# Substitutions in a minibinder against a putative pre-16S rRNA nuclease

The target is a putative pre-16S rRNA nuclease from the Parcubacteria group.

Target sequence: MKYLGIDYGTKRVGLAVVPEGGTMAFPLYVIVNSSSLVDDIVAICAKERVSTIVIGNSLNNSNEPNPLMKKVIPFADALKDKTGLPIEFMNEAFSSREAMHLQGDNAMNDASAAAIVLQSYLDSIQPDFFESLDDE

Starting binder sequence: PEKIRMLIYEVIDFVEEYPETAPMLRMQVEFIRNLIVRLQPPEEGEKAKEAFERFKSEPKITQEVVISALEQFLPLL

Here is the predicted structure of the unmutated complex.
Amino acid sequence: MKYLGIDYGTKRVGLAVVPEGGTMAFPLYVIVNSSSLVDDIVAICAKERVSTIVIGNSLNNSNEPNPLMKKVIPFADALKDKTGLPIEFMNEAFSSREAMHLQGDNAMNDASAAAIVLQSYLDSIQPDFFESLDDE
Amino acid sequence: PEKIRMLIYEVIDFVEEYPETAPMLRMQVEFIRNLIVRLQPPEEGEKAKEAFERFKSEPKITQEVVISALEQFLPLL
Repeated sequence: MKYLGIDYGTKRVGLAVVPEGGTMAFPLYVIVNSSSLVDDIVAICAKERVSTIVIGNSLNNSNEPNPLMKKVIPFADALKDKTGLPIEFMNEAFSSREAMHLQGDNAMNDASAAAIVLQSYLDSIQPDFFESLDDE
Repeated sequence: PEKIRMLIYEVIDFVEEYPETAPMLRMQVEFIRNLIVRLQPPEEGEKAKEAFERFKSEPKITQEVVISALEQFLPLL
């Protein structure tokens, strides 16, 4: 089972992966958000043998739609259509991004942000001995 | 400590498969350092902090630098 995490940005898109049989999400690539974005990710999914795609879903403080989501939804639909893969959204509050900003020295590239999103998804679907040991 | 060892090998295996990702793995190495600091005796935690500082100070983070840092964590378990 191999998961691809996506942190969608207007200029760049961060990609992360959980290797087959692994428990930790890793940053993989940052790619340009260009007209070929969907095709680029489809190719990565085939090359890496991805079985599930997880996309971060941003919410603002007031539960209002984030304008970025207007771009993310057609992007996700195109990926599902072209890959046939399940698309999962991780609706973690982007208060995690706000907390990262407050930490200051965790200025992460987009791939690391994708890894955080993907790790949060894994934690939400199946806690195990690893997570119970790391009880933060 | 068996689970910390397993995580170390997950990072080593990943960077061996994807050597170009090494500069992006600071957060994963830091996470393991934090586990050692939290879960091992204080002396071992200080050694983990020192190893991580050496890792951060490298001018170029390669797969060998990442693996070297993680191998310095193993005897602290």

All structures and binding effects here come from computation, not from measurement.

## R38H

Binder R38, in helix 2, forms a salt bridge with target D134. Does the R38H variant represent a predicted improvement in binding?

Result: No; predicted binding is about the same. Histidine makes no lasting contact, which suggests that the salt bridge is dispensable. The starting design remains the parent, the design on which the next variant is built.

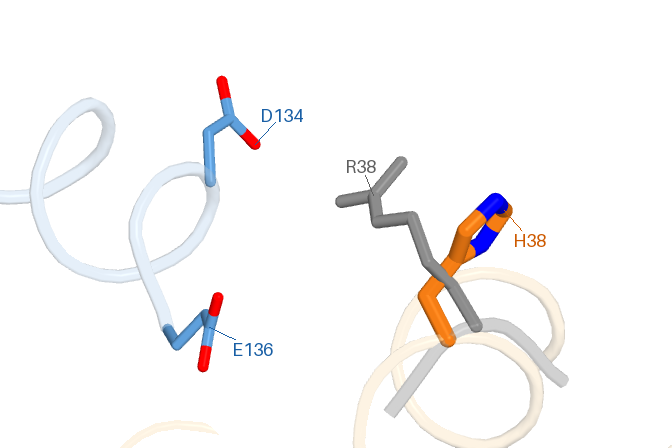
R38H is shown near target D134 and E136, with the old side chain gray, the new one orange and target residues blue. Throughout, dashed lines are the polar contacts of just the one model drawn; the discussion ignores those that don't recur across predictions.

## E10F+M24S+Q28Y+F31T

In binder helix 1, E10 hydrogen-bonds to target T23 and M24. In helix 2, M24 touches target P27, L28 and A111, Q28 hydrogen-bonds to the target A25 backbone, and F31 meets target M24 and F130. Does E10F+M24S+Q28Y+F31T reduce predicted affinity?

Result: Yes, predicted affinity falls sharply, and the parent stays. The variant cannot be placed reliably on the target. Removing both hydrogen-bonding groups and nonpolar bulk is a plausible cause, but no single substitution can be blamed.

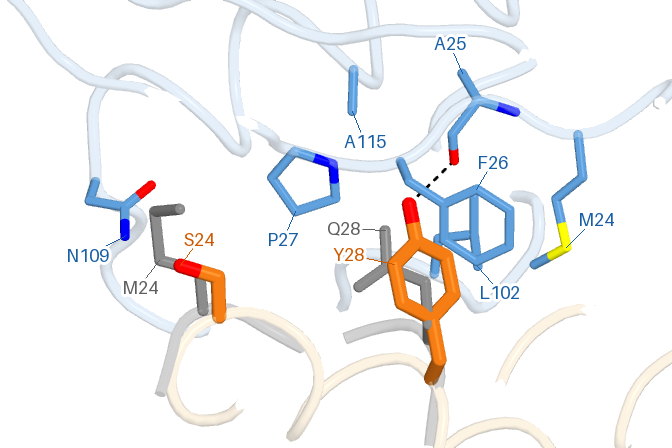
Binder Q28Y and M24S are shown with target M24, A25, F26 and P27.

## E10Y+F14I+M24W

Binder E10 holds the target's G22–M24 loop, F14 in helix 1 rests against target V17, P19, F26 and L28, and binder M24 covers target P27. Is E10Y+F14I+M24W expected to improve binding, or is it a liability?

Result: It is a large predicted liability and is dropped. No dependable binding arrangement emerges. Tyrosine and tryptophan may be too bulky here, while isoleucine lacks the broad face of phenylalanine.

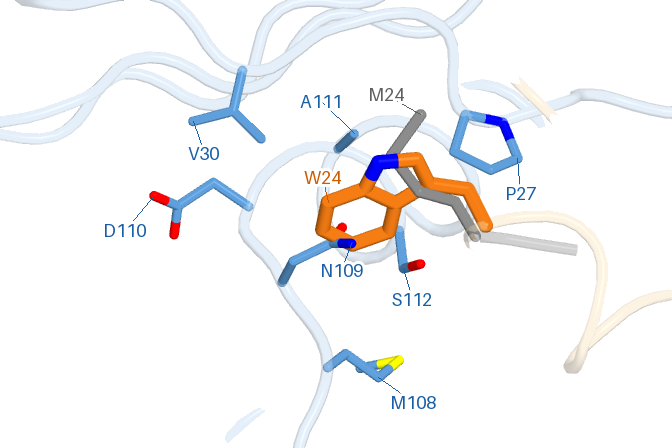
Binder M24W, laid onto the parent's pose, is shown with target P27, N109 and A111.

## K3Y+F14V+R26H+M27V

In binder helix 1, K3 touches target L133 and hydrogen-bonds to the F129 backbone, while F14 covers the patch around target F26. In helix 2, R26 has no stable partner and M27 meets target I116. Is K3Y+F14V+R26H+M27V a predicted gain-of-affinity variant?

Result: No, it greatly reduces predicted affinity, so the parent is kept. Its contacts are too uncertain to interpret, though valine may be too short to replace the binder's F14 ring.

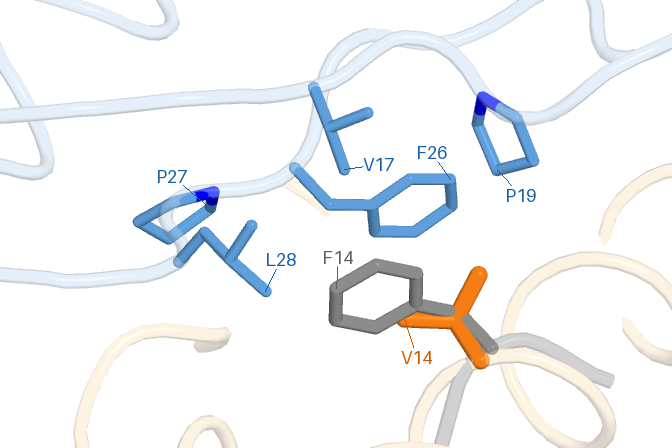
F14V is shown with target V17, P19, F26 and L28.

## K3T+E10P+F14L+F31Y

Binder K3 and F31 reach the target's F129–L133 helix, E10 bonds to the loop around target T23, and F14 lies against the target's strands. Is predicted binding increased, decreased or unchanged by K3T+E10P+F14L+F31Y?

Result: Decreased, by a wide predicted margin, and the variant is discarded. Its position on the target is unresolved. Proline removes the E10 carboxylate and may distort helix 1, although its effect is not isolated.

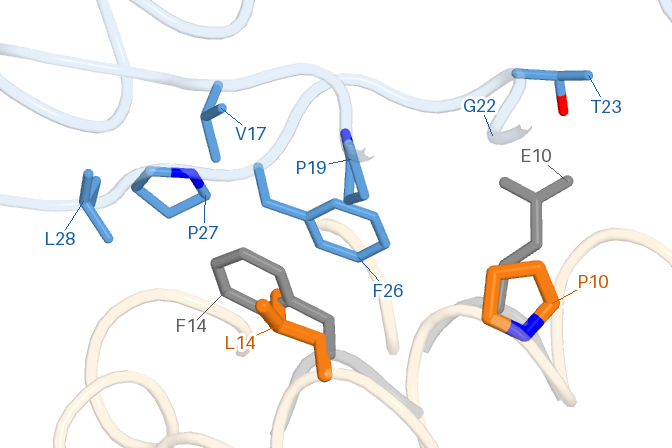
E10P and F14L, laid onto the parent's pose, are shown with target G22, T23, F26 and L28.

## L39F

Binder L39, in helix 2, leans on target L133. How is the L39F variant expected to bind compared with the parent?

Result: It is predicted to bind much as the parent does, and is not adopted. F39 has no persistent contact, while binder V11 picks up target M24. These changes may offset each other, or both may be minor.

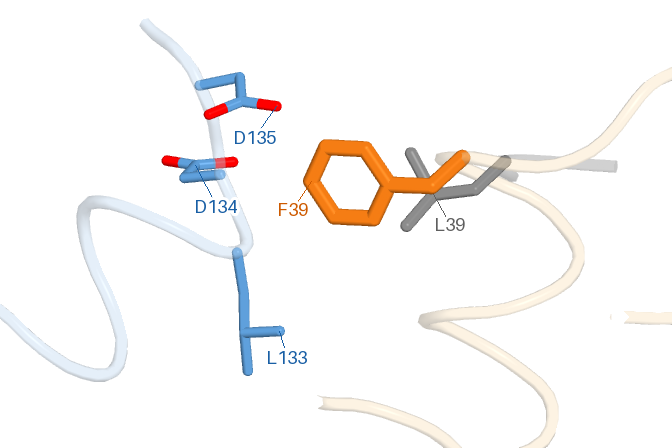
L39F is shown with target L133, D134 and D135.

## M6K+E16K+Y18H+P75K

Binder Y18, in a loop, touches target L28 and hydrogen-bonds to E48. Binder M6 and E16 in helix 1, and P75 in helix 4, make no regular target contact. Does M6K+E16K+Y18H+P75K represent a predicted improvement in binding?

Result: Yes, a predicted improvement, and this variant becomes the parent. H18 keeps target L28 but loses E48, and K6 only grazes target G21 and T23. These contacts do not explain the gain. Added positive charge may suit the target's acidic residues.

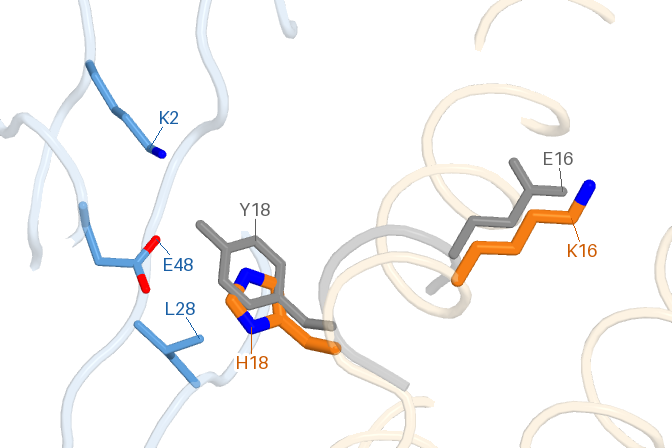
Y18H and E16K are shown with target K2, L28 and E48.

## E10Q+F14V+M27V

In the new parent, E10 bonds to target T23 and M24, F14 touches target V17, F26 and L28, and M27 meets target Q103 and I116. Does E10Q+F14V+M27V reduce predicted affinity?

Result: Yes, computed affinity drops steeply, and the parent stands. Q10 touches target G22 and F26 without the hydrogen bonds, V14 retains only target F26, and V27 meets target L102 and Q103. Binder L7 and L39 also lose target F130 and L133, respectively. A poorer hold on the loop and strands probably loosens the wider interface.

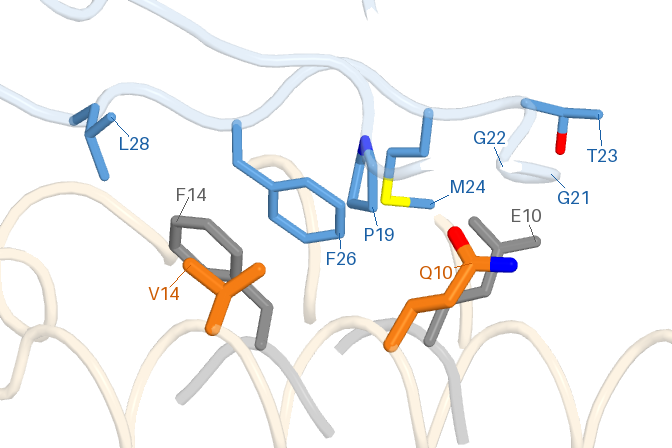
E10Q and F14V are shown with target G22, T23, M24, F26 and L28.

## E2K

Binder E2, at the beginning of helix 1, brushes target E136. Is E2K expected to improve binding, or is it a liability?

Result: It improves predicted binding and is carried forward. K2 forms no stable contact, so the likely reason is electrostatic: a positive charge replaces a negative one near the target's acidic D134–E136 tail.

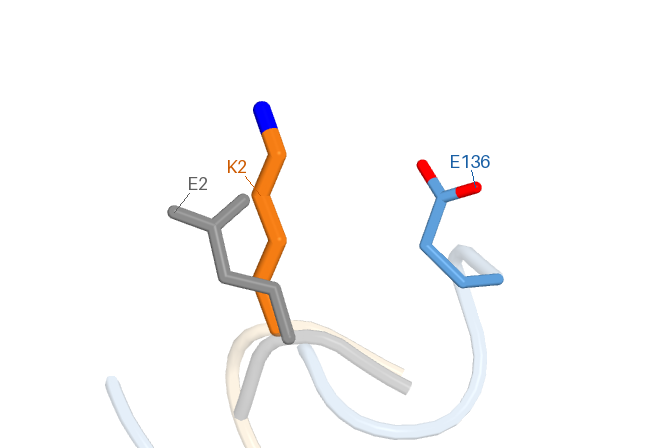
E2K is shown with target E136.

## E10Q+R26F+K56F

Binder E10 hydrogen-bonds to the target T23 side chain and the backbone of T23 and M24. Binder R26 and K56, the latter in helix 3, lack lasting target contacts. Is E10Q+R26F+K56F a predicted gain-of-affinity variant?

Result: No, it reduces predicted affinity and is set aside. Q10 keeps the bonds to target T23 but loses the one to M24, and neither phenylalanine finds a partner. Binder L7 loses target M24 and F130, and binder M24 loses target L28. A neutral amide may hold backbone NH groups less well than a carboxylate, though the phenylalanines could also contribute.

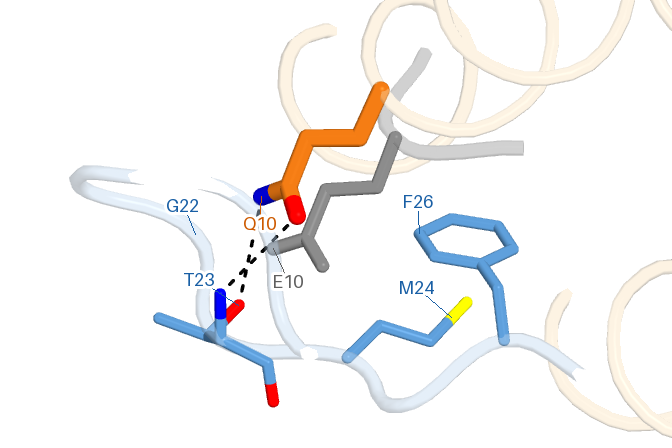
E10Q is shown with target G22, T23, M24 and F26.

## P1S+K3E+V11M+M27Y

Binder P1 skims target E136, and K3 touches target F129 and L133 while bonding to S132. Binder V11, in helix 1, meets target F26, and M27 meets target M100, S112 and I116. Is predicted binding increased, decreased or unchanged by P1S+K3E+V11M+M27Y?

Result: Decreased in the prediction, so the parent is retained. S1 has no settled contact, E3 keeps only target L133, M11 adds target M24, and Y27 shifts to target L102. Binder L35 loses target L133. One plausible cost is K3E, which gives up hydrogen bonds and puts negative charge near the acidic tail.

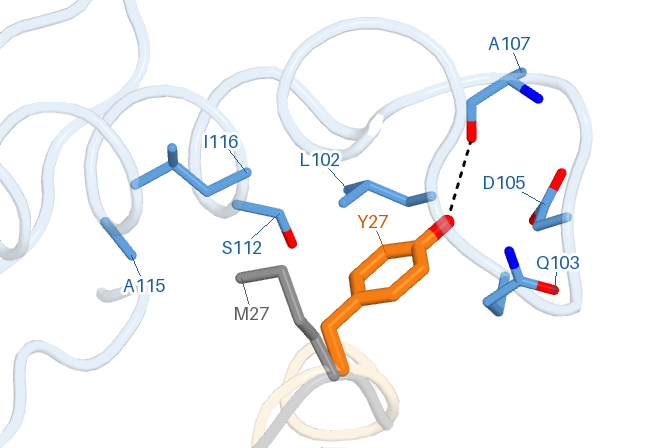
M27Y is shown with target L102, Q103, S112 and I116.

## V11I+L35F+L39K

Binder V11 touches target F26, while L35 and L39 in helix 2 both touch target L133. How is V11I+L35F+L39K expected to bind compared with the parent?

Result: It is predicted to bind more tightly and becomes the parent. I11 spans target M24 and F26, F35 keeps target L133, and K39 lies against target D134 and bonds to its backbone. The backbone of binder K2 and K3 now bonds to target E136, and L7 gains target L133. Fuller packing and a better hold on the tail may both help, but their shares cannot be separated.

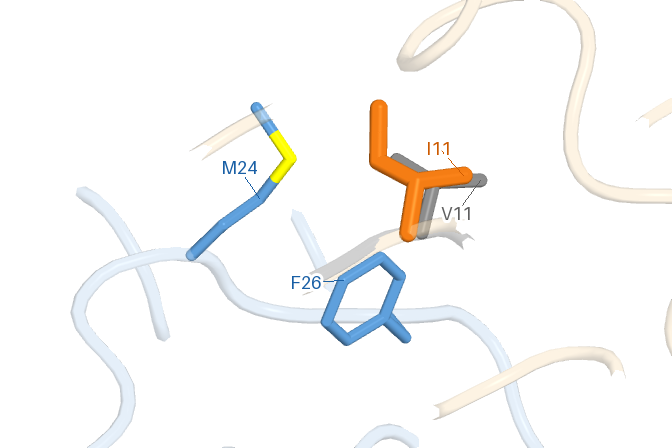
V11I is shown with target M24 and F26.

## E20K

Binder E20, in helix 2, makes only glancing contact with target Y29. Does E20K represent a predicted improvement in binding?

Result: No; modelled binding is neither clearly better nor worse, and E20 stays. K20 has no consistent partner. Added positive charge apparently does not help everywhere.

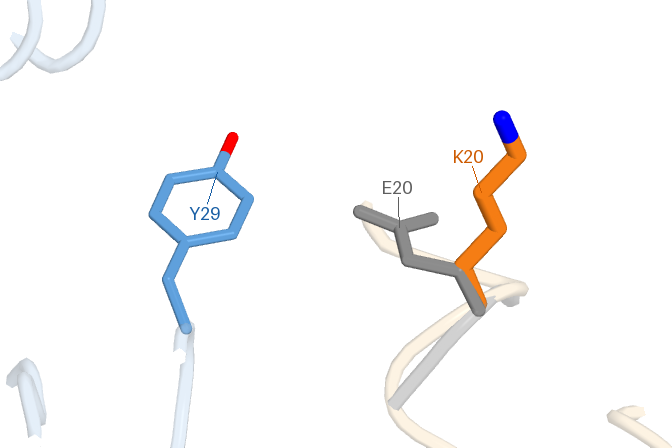
E20K is shown with target Y29.

## M27I

Binder M27 rests against target S112 and I116. Does M27I reduce predicted affinity?

Result: No, predicted affinity seems steady, and the parent keeps M27. I27 touches target L102 instead, suggesting that one nonpolar contact can stand in for another here.

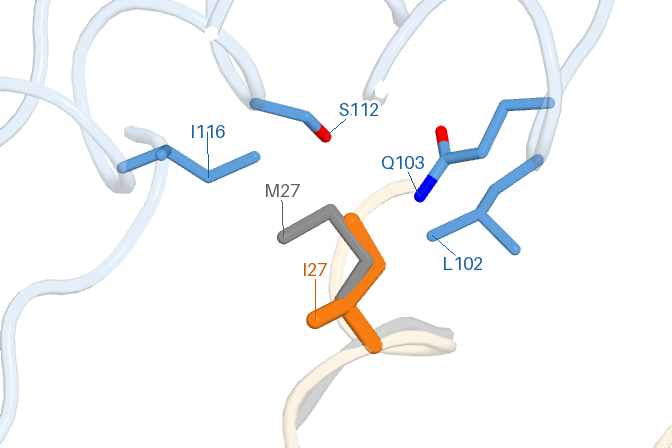
M27I is shown with target L102, Q103, S112 and I116.

## K3H+E10S+M24N+F31K

Binder K3 engages target F129, S132, L133 and E136, and E10 bonds to the target's T23 loop. Binder M24 covers target P27 and L28, and F31 meets target M24, F130 and L133. Is K3H+E10S+M24N+F31K expected to improve binding, or is it a liability?

Result: It is a predicted liability and is not kept. H3 and S10 merely brush target L133 and F26, respectively. N24 keeps target P27 and bonds to N109, while K31 retains only target F130. Binder I4 and F35 also reach F130, but the new contacts apparently fail to repay the lost hydrogen bonds and packing.

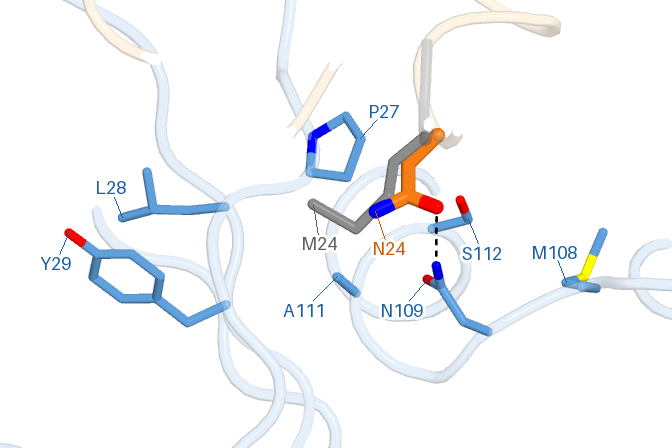
Binder M24N is shown with target P27, L28 and N109.

## F31M

Binder F31 sits among target M24, F130 and L133. Is F31M a predicted gain-of-affinity substitution?

Result: No, it reduces predicted affinity, so F31 stays. M31 reaches only target M24, and binder K2 loses its backbone bond to target E136. A broad, rigid ring probably bridges the target's loop and helix better than a flexible chain does.

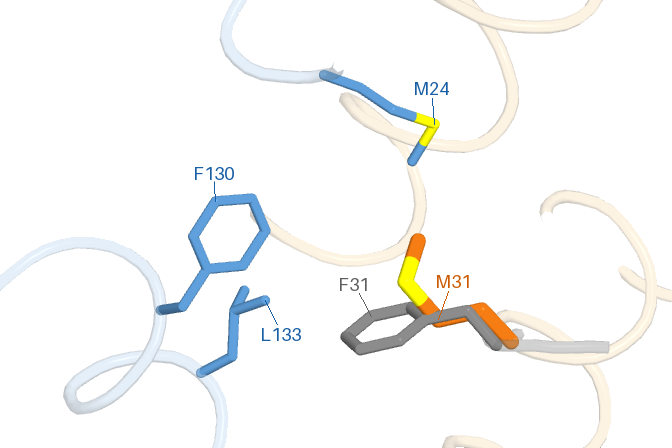
F31M is shown with target M24, F130 and L133.

## The final design

The best design is the parent established by V11I+L35F+L39K. Relative to the start it carries E2K+M6K+V11I+E16K+Y18H+L35F+L39K+P75K, and it is predicted to bind far better, with a confidently modelled interface.

Final binder sequence: PKKIRKLIYEIIDFVKEHPETAPMLRMQVEFIRNFIVRKQPPEEGEKAKEAFERFKSEPKITQEVVISALEQFLKLL

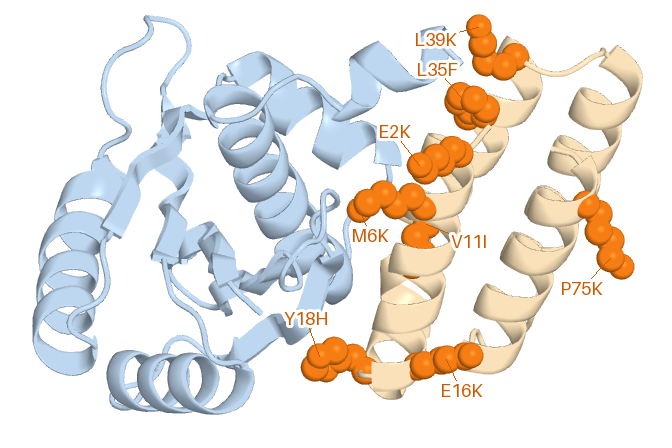
The final complex is shown with the target pale blue, the binder pale orange and side chains that differ from the start as orange spheres.

## What this target wants from a binder

The predictions favor a nonpolar face on binder helices 1 and 2. L7, I11, F31 and F35 cover the surface formed by target M24, F26, F130 and L133, while binder F14, M24 and L25 cover the target's F26–L28 strand. The case for phenylalanine is direct at position 31. At position 14 it rests on combined substitutions, all of which fare far worse.

Among polar groups, the predictions favor keeping binder E10 against the target's T23–M24 loop and Q28 against the target A25 backbone, although neither is tested alone. They also favor lysine near the target's acidic tail, most clearly at binder position 2 and plausibly at 3 and 39. Binder positions 20, 27 and 38 tolerate the single substitutions tried.

The changes to avoid, according to these predictions, are shrinking the binder's rings at 14 and 31, removing its carboxylate at 10, and placing acidic side chains beside the target's tail.